# Designing a nanobody against a DUF3630 family protein

A tyrosine sits one place from the end of the target sequence, a DUF3630 family protein from Gammaproteobacteria. Its aromatic ring belongs to a site that also takes in an acidic loop and a hydrophobic patch formed by helices. A nanobody against this site was altered one variant at a time, and each variant was compared with the incumbent, the best design up to that point. Every structure and every shift in binding described here came from computation, not from experiment.

Target sequence: MNVIYKDERRENGAVKYHVNGLEDSEFFDTLVAFLVKQYNAEIIMRSDGITSRVWQLKINDEILTLEHQEDIGNCFYSNTPAGDSALMQTIASDLESRLKDVPYE

Starting nanobody: QVQLVETGGGSVQAGDSLTLSCAASERLGSFYAIGWYRQVPGKEREPVAALRIFDSRTNYADSVEGRFTISRDNAKNTMYLRMSSLKPEDTAVYYCAAGRVSLVDEPRYYWGQGTQVTVSS

Predicted starting complex, target first:
């Protein structure tokens, strides 16, 4: 079972990468710290509401949107016109590997 | 602040069963893993059972595998440890735990205050 899963899209929209579980706002902060440390992300926009958080992070020349919603959890996606990118796939694969390697005994 | 509260400990005889409960102050879905640990005086706290939240995969100490079962009820924010075929060597203080992942540092664990289980011959 994957920790990171994609939305299937039927129209021209971003491919959203969802985190299975880890649904709280504290894990959103963990994702930000991870992207800053591991990918040298720069936070360029923060929008925090009552039930949601939407931040944009710049990694090299690409902008990634990171979202948290109270009833959904955490996801991220590319702001490119294609709605996906090699960077998003790399981040998703990296997160999958790291999260599956966390000891839980 | 995450709070975990154990209940269900007590004194039983060898061969008996006992179920421990641990209520969490927030949704279990926010954690990466939940589990039970135990400690005998003068020894280090040792893992007993763990459950990884996203896929419900379980892990047990060799000494309890086949006798103990970890489970959860998400609607009640509660985890359980069903202990069967109890032995005197299972006597310990049992702690529930919940873990959050950091990705950049070590995982953070939250602990209950513990509940005593005593198994007499």

Residues are numbered sequentially along each chain, without an antibody numbering scheme. In the starting model, the nanobody's three binding loops divided the site between them. CDR1 lay against target Leu22, Asp24, Leu99 and Val102, while CDR2 met the target's first few residues and the tyrosine, Tyr104. CDR3 reached from target Asp24 and Glu26 to the patch around Phe27 and Phe34.

Variant 1. Changing Pro107 to Gln, in the binder's CDR3, was predicted to diminish binding. The proline had only grazed target Val102, yet the glutamine version could not be placed reliably on the target. Proline restricts the backbone, so its value may have lain in shaping the loop. The starting design remained the incumbent.

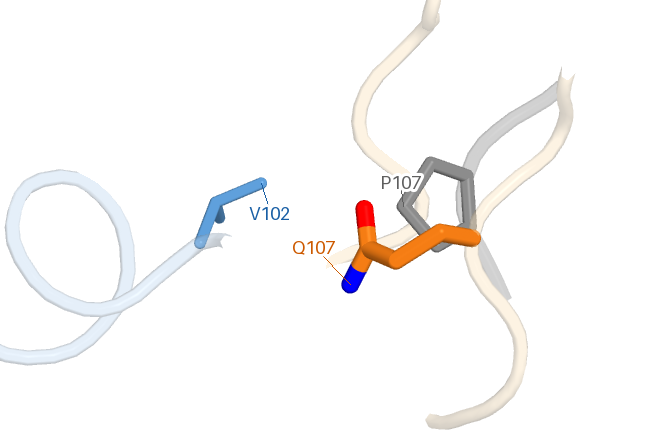
Binder Pro107 to Gln beside target Val102, with the old side chain in gray, the new one in orange and the target in blue. Throughout, dashed lines are the polar contacts of just the one model drawn; only those that persist from model to model count as bonds in the text.

Variant 2. Two binder replacements, Leu51 to Met in CDR2 and Leu103 to Met in CDR3, together came out far behind in the prediction. Leu51 had only brushed target Tyr104, whereas Leu103 had nestled against target Phe27, Thr30, Phe34 and Leu99. With the longer, more flexible methionines, no dependable complex emerged. Neither could be blamed alone, and both were dropped.

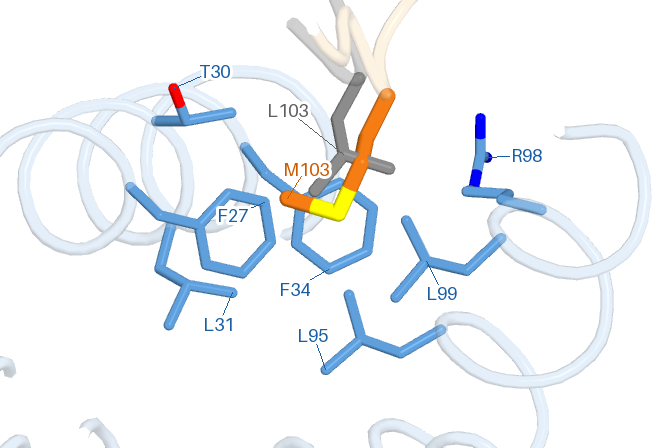
Binder Leu103 to Met among target residues including Phe27, Thr30, Phe34 and Leu99.

Variant 3. Phe31 to Leu, in the binder's CDR1, was superior by the score. Both side chains made only marginal contact with target Leu22, and elsewhere binder Phe54 lost its contact with target Asn20, so the contacts did not explain the gain. The design carrying Leu31 became the incumbent.

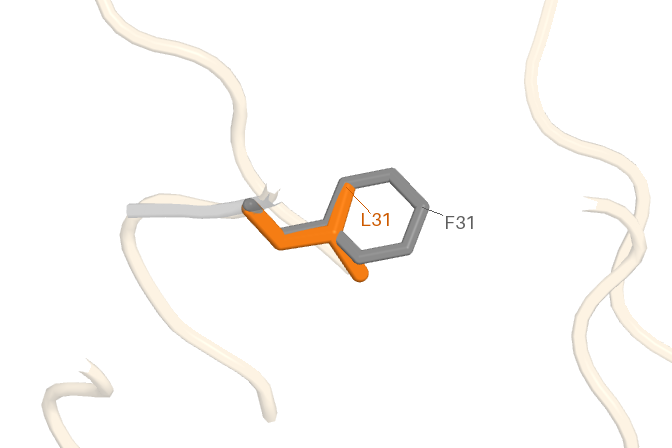
Binder Phe31 to Leu, with no target residue near enough to be drawn.

Variant 4. Leu103 to Val, in the binder's CDR3, was predicted to diminish binding sharply. The leucine had rested on target Phe27, Thr30, Phe34 and Leu99, but with valine the nanobody's placement became uncertain. Valine is shorter and branches closer to the backbone, and the loop as it then stood may have been unable to seat it in that patch. The incumbent was unchanged.

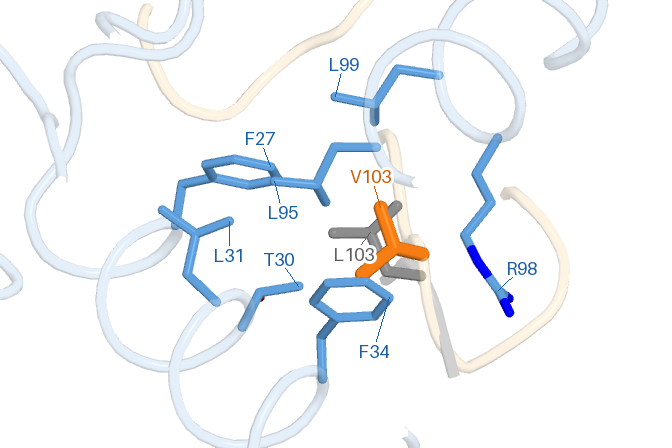
Binder Leu103 to Val, with target Phe27, Thr30, Phe34, Leu99 and their neighbors.

Variant 5. With Ala33 changed to Asp in CDR1, the binder fell far behind in the prediction. The alanine had sat at the very edge of target Tyr104, and the aspartate version yielded no trustworthy arrangement. A carboxylate is costly to shield from water, which may have made it a poor neighbor for the ring. Alanine stayed.

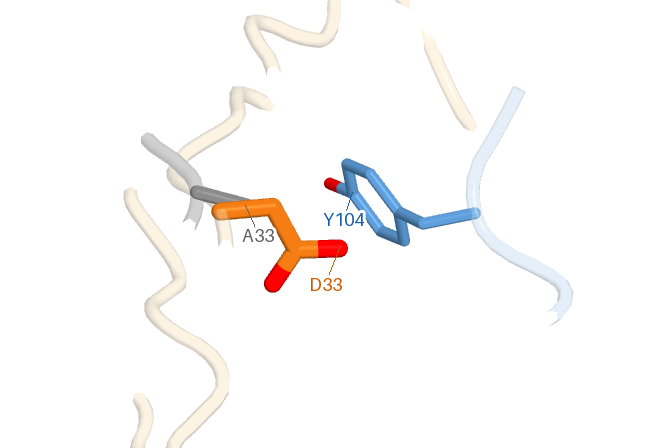
Binder Ala33 to Asp next to target Tyr104.

Variant 6. Arg52 to Met, in the binder's CDR2, proved greatly inferior by the score. The arginine had lain against target Tyr104, and without it the model settled on no clear binding mode. Methionine preserves much of the length but lacks the flat, positively charged tip, which probably suited this aromatic and acidic end of the target. Arginine was retained.

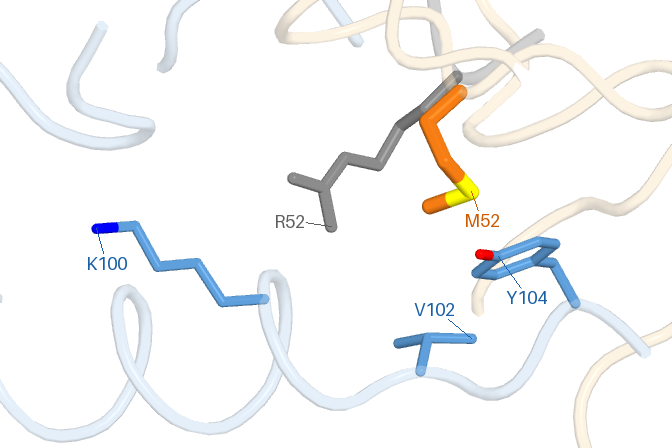
Binder Arg52 to Met near target Lys100, Val102 and Tyr104.

Variant 7. A large predicted drop in binding followed the replacement of Asp55 with Asn in the binder's CDR2. The aspartate had touched target Met1, while the asparagine version could not be positioned with confidence. The two side chains are nearly the same size, which suggested that charge or hydrogen bonding pattern mattered. The replacement was discarded.

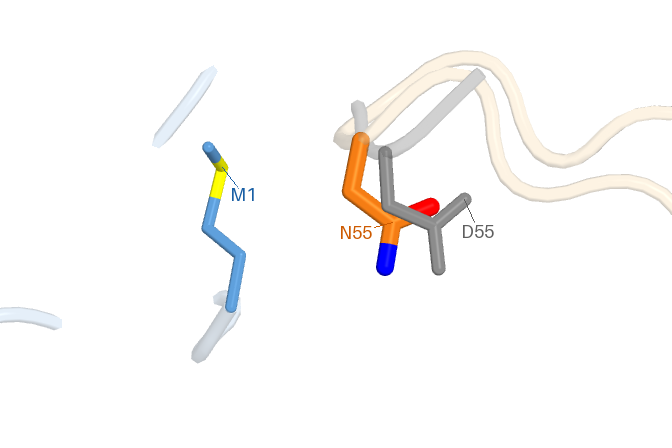
Binder Asp55 to Asn beside target Met1.

Variant 8. Pairing Arg100 to Lys with Leu103 to Val, both in the binder's CDR3, left the design far behind in the prediction. The arginine had formed salt bridges with target Asp24 and Glu26, and the leucine had occupied the hydrophobic patch. No reliable complex remained. The valine alone had caused a similar failure in this incumbent, so the result said little about lysine. Neither was kept.

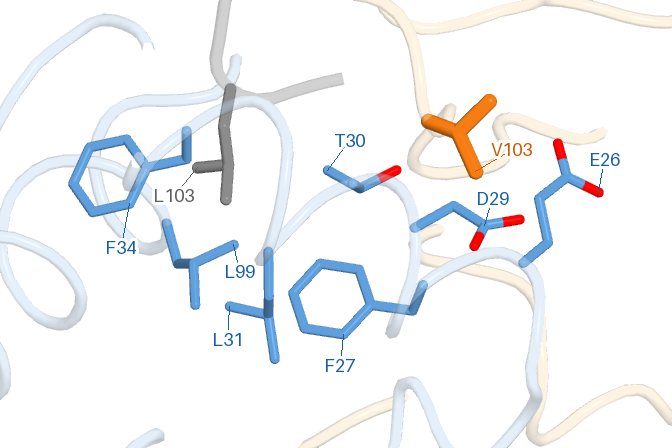
Binder Leu103 to Val, overlaid on the earlier design's pose, near target Phe27, Thr30, Phe34 and Leu99.

Variant 9. Arg57 to Pro, in the binder's CDR2, was predicted to diminish binding severely. The arginine had scarcely reached target Tyr104, yet the proline left the docking unresolved. Proline removes a backbone hydrogen bond donor and limits the angles available to the chain, so it may have distorted the local fold. The incumbent stood.

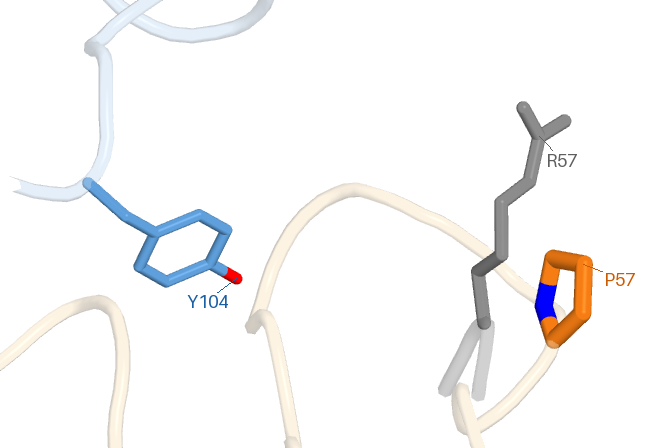
Binder Arg57 to Pro, shown with target Tyr104.

Variant 10. By the score, Arg27 to Tyr in the binder's CDR1 was inferior. The arginine had made salt bridges with target Glu23 and Asp71, whereas the neutral tyrosine merely skimmed Glu23. Binder Gly29 also lost its backbone hydrogen bond to target Leu22, and binder Ala50 its contact with target Glu105. The missing charge pairing was the likeliest cause, and arginine stayed.

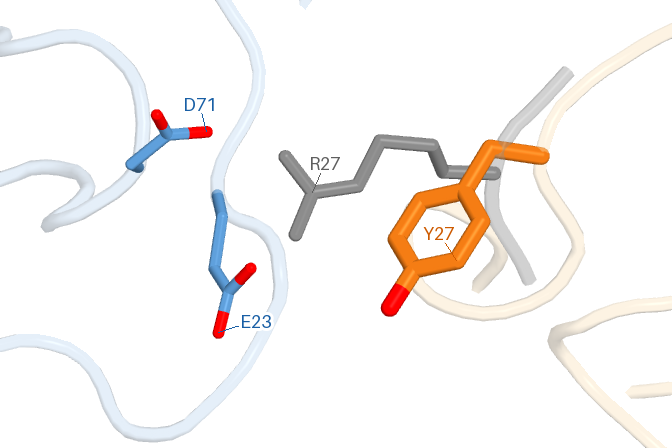
Binder Arg27 to Tyr near target Glu23 and Asp71.

Variant 11. Tyr32 to Leu, in the binder's CDR1, came out far behind in the prediction. The tyrosine had pressed against target Leu22, Leu99 and Val102 while hydrogen bonding to the backbone of the latter two. The leucine version had no convincing placement, plausibly because it offered neither a broad ring nor a hydroxyl. It was set aside.

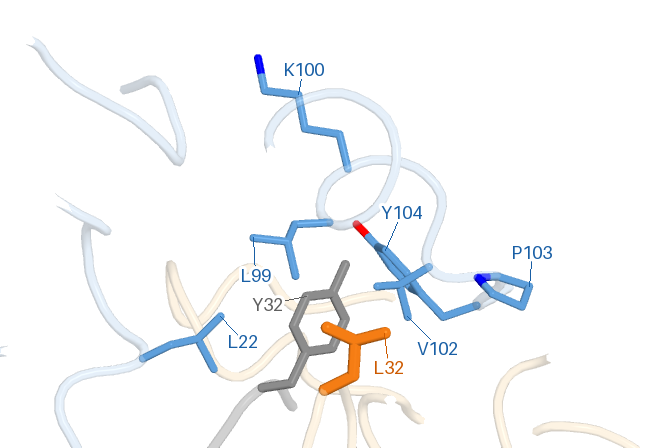
Binder Tyr32 to Leu among target residues including Leu22, Leu99, Val102 and Tyr104.

Variant 12. The binder next received Ala50 to Asn in CDR2 and Val101 to Phe in CDR3, a combination that was far inferior by the score. Ala50 had met target Tyr104 and Glu105, and Val101 had fitted among target Leu22, Phe27, Leu99 and Val102. The new complex could not be modelled with confidence. Either larger side chain might have crowded the interface, and neither was carried forward.

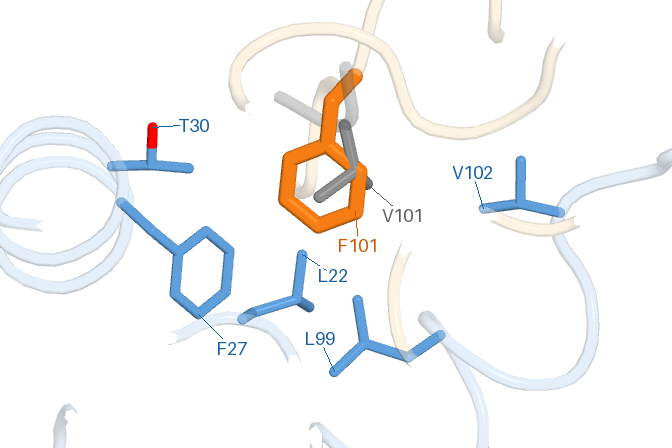
Binder Val101 to Phe with target Leu22, Phe27, Thr30, Leu99 and Val102.

Variant 13. Asp55 to Phe, in the binder's CDR2, was predicted to diminish binding greatly. The aspartate's contact with target Met1 again gave way to an uncertain model. Since a similarly sized amide and a bulky ring had both failed, the carboxylate itself seemed to matter, although no salt bridge was seen for it. Aspartate remained.

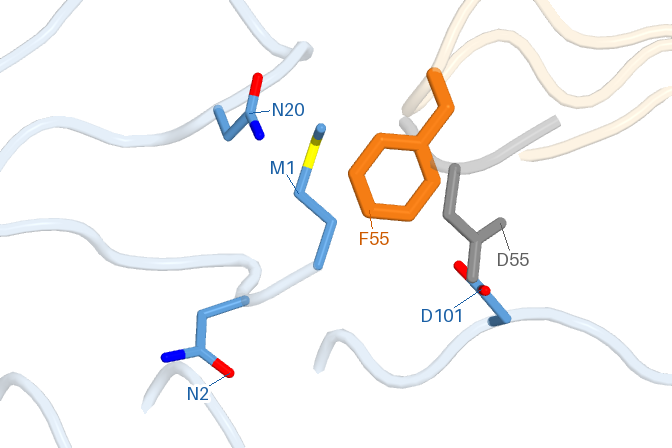
Binder Asp55 to Phe near target Met1, Asn2, Asn20 and Asp101.

Variant 14. Gly99 to Ile, in the binder's CDR3, was predicted to boost binding. Glycine had made no lasting contact with the target, but isoleucine leaned on target Tyr104, probably giving the ring a useful hydrophobic partner. Binder Gly29 also gained a backbone hydrogen bond with target Glu23, while binder Tyr109 lost its bond to the backbone of target Pro103. Ile99 joined Leu31 in the new incumbent.

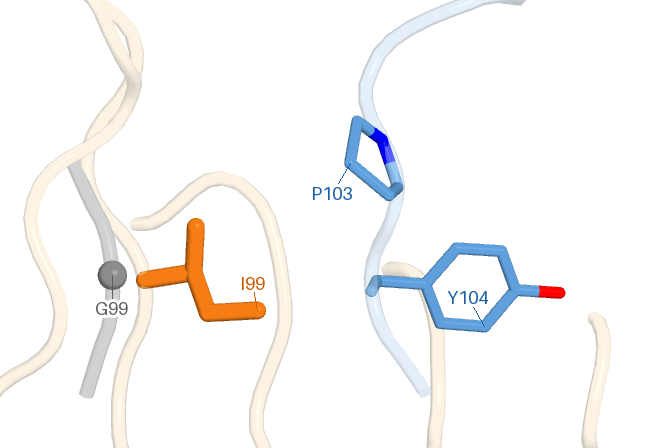
Binder Gly99 to Ile beside target Pro103 and Tyr104.

Variant 15. Ser30 to Arg in CDR1, combined with Leu103 to Phe in CDR3, put the binder far behind in the prediction. Arginine touched target Asp24 as serine had, and phenylalanine kept the leucine's partners while adding target Arg98. Despite some new contacts elsewhere, binder Tyr37 lost its hydrogen bond to the backbone of target Glu105, and binder Val104 parted from target Phe34. Added bulk at either position may have shifted the fit. Both were rejected.

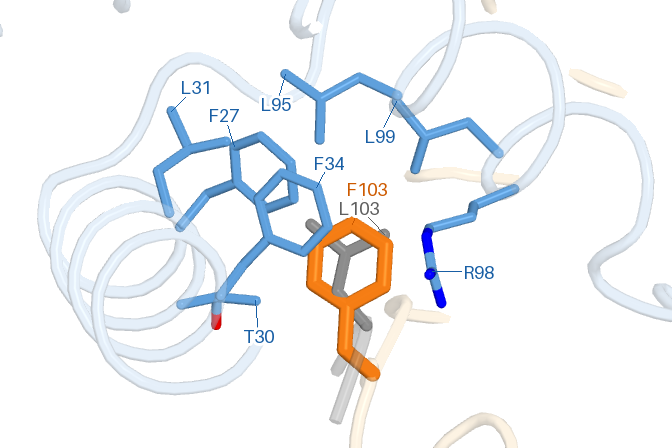
Binder Leu103 to Phe among target residues including Phe27, Phe34, Leu95 and Arg98.

Variant 16. Leu103 to Val, now made in the binder carrying Ile99, came out ahead in the prediction. Valine retained contact with target Phe27, Thr30, Phe34 and Leu95, traded target Leu99 for Leu31, and hydrogen bonded through its backbone to target Thr30. Its neighbors adjusted too: binder Ser102 met target Thr30, binder Val104 met target Ala33, and binder Val101 left target Phe27 and Leu99 for Val102. Only Ile99 distinguished this design from variant 4, so the isoleucine probably let the loop settle in a way that suited valine. This became the incumbent.

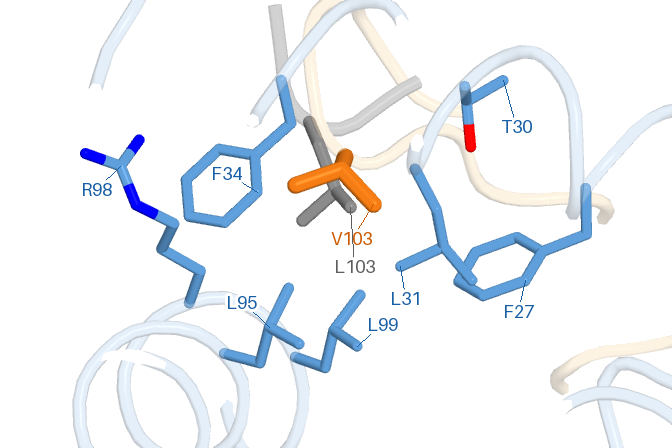
Binder Leu103 to Val among target residues including Phe27, Thr30, Leu31, Phe34 and Leu95.

Variant 17. Phe54 to Tyr in CDR2 and Arg100 to Lys in CDR3 jointly made the binder superior by the score. Tyrosine kept the ring's contacts with target Asn2, Val3 and Asn20, added contact with target Lys100 and a hydrogen bond to its backbone, and bonded through its own backbone to target Asn20. The binder's new lysine preserved the salt bridges to target Asp24 and Glu26. Binder Arg52 gained a salt bridge with target Asp101, though binder Asp55 left target Met1. The added polar contacts may have explained the gain, but neither replacement could be credited alone. Both were kept.

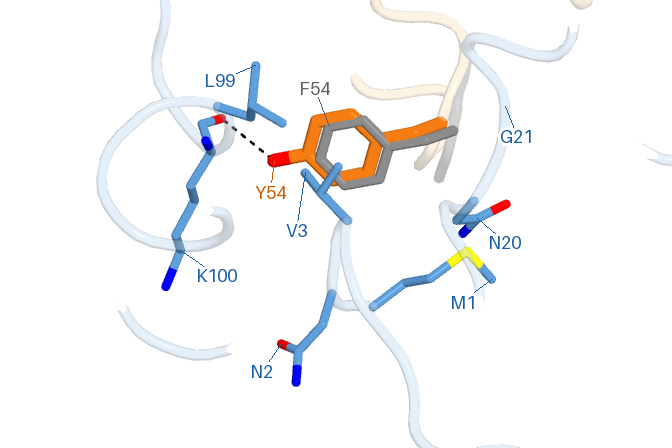
Binder Phe54 to Tyr among target residues including Asn2, Val3, Asn20 and Lys100.

Variant 18. Tyr32 to Ser, in the binder's CDR1, was predicted to diminish binding steeply. The tyrosine had touched target Leu22, Leu99, Val102 and Tyr104 and hydrogen bonded to the target backbone, whereas serine kept only a contact with Val102. Binder Arg52 also lost its salt bridge to target Asp101. Taken with the leucine result, this suggested that neither a small hydroxyl side chain nor a simple hydrophobic one could stand in for tyrosine. The incumbent held.

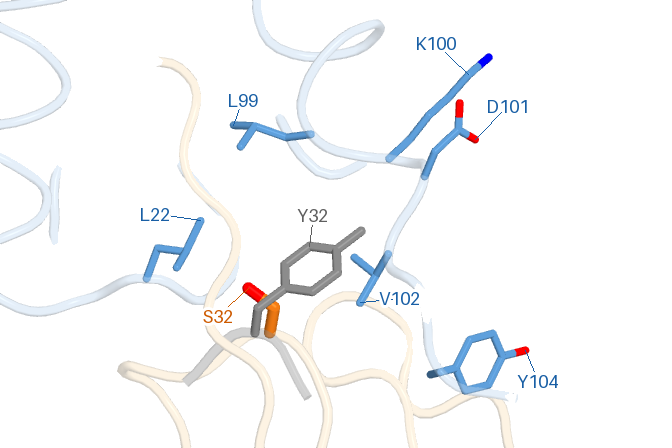
Binder Tyr32 to Ser among target residues including Leu22, Leu99, Val102 and Tyr104.

The best design overall was variant 17, which carried Phe31 to Leu, Phe54 to Tyr, Gly99 to Ile, Arg100 to Lys and Leu103 to Val. It came out far ahead of the starting nanobody in the prediction, with a confidently modelled interface.

Final nanobody: QVQLVETGGGSVQAGDSLTLSCAASERLGSLYAIGWYRQVPGKEREPVAALRIYDSRTNYADSVEGRFTISRDNAKNTMYLRMSSLKPEDTAVYYCAAIKVSVVDEPRYYWGQGTQVTVSS

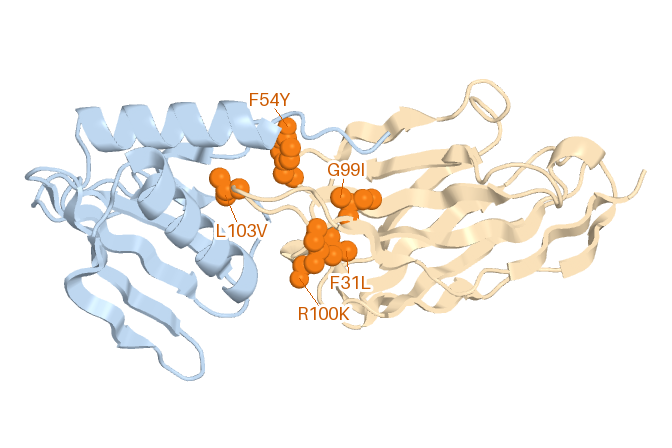
The whole final complex, with the target in pale blue, the binder in pale orange and the side chains that differ from the start as orange spheres.

For this target, the predictions favored a binder that surrounded target Tyr104 with a tyrosine at binder position 32, an arginine at 52 and a hydrophobic isoleucine at 99, leaving small alanines at 33 and 50. They favored positive side chains opposite the acidic residues, with binder position 27 facing target Glu23 and Asp71, and binder position 100 facing target Asp24 and Glu26. Lysine at 100 did well in company with tyrosine at 54. The helical patch suited a branched aliphatic side chain at binder position 103: leucine when position 99 was glycine, and valine once it was isoleucine.

Binder Leu31 and Asp55 were also preferred, for reasons the contacts left open. The predictions disfavored replacing binder Tyr32, removing the charges at 27, 52 or 55, placing an acid at 33, adding proline at 57 or exchanging the one at 107 for glutamine. They also argued against phenylalanine at binder positions 101 and 103, though each was tried only alongside another replacement.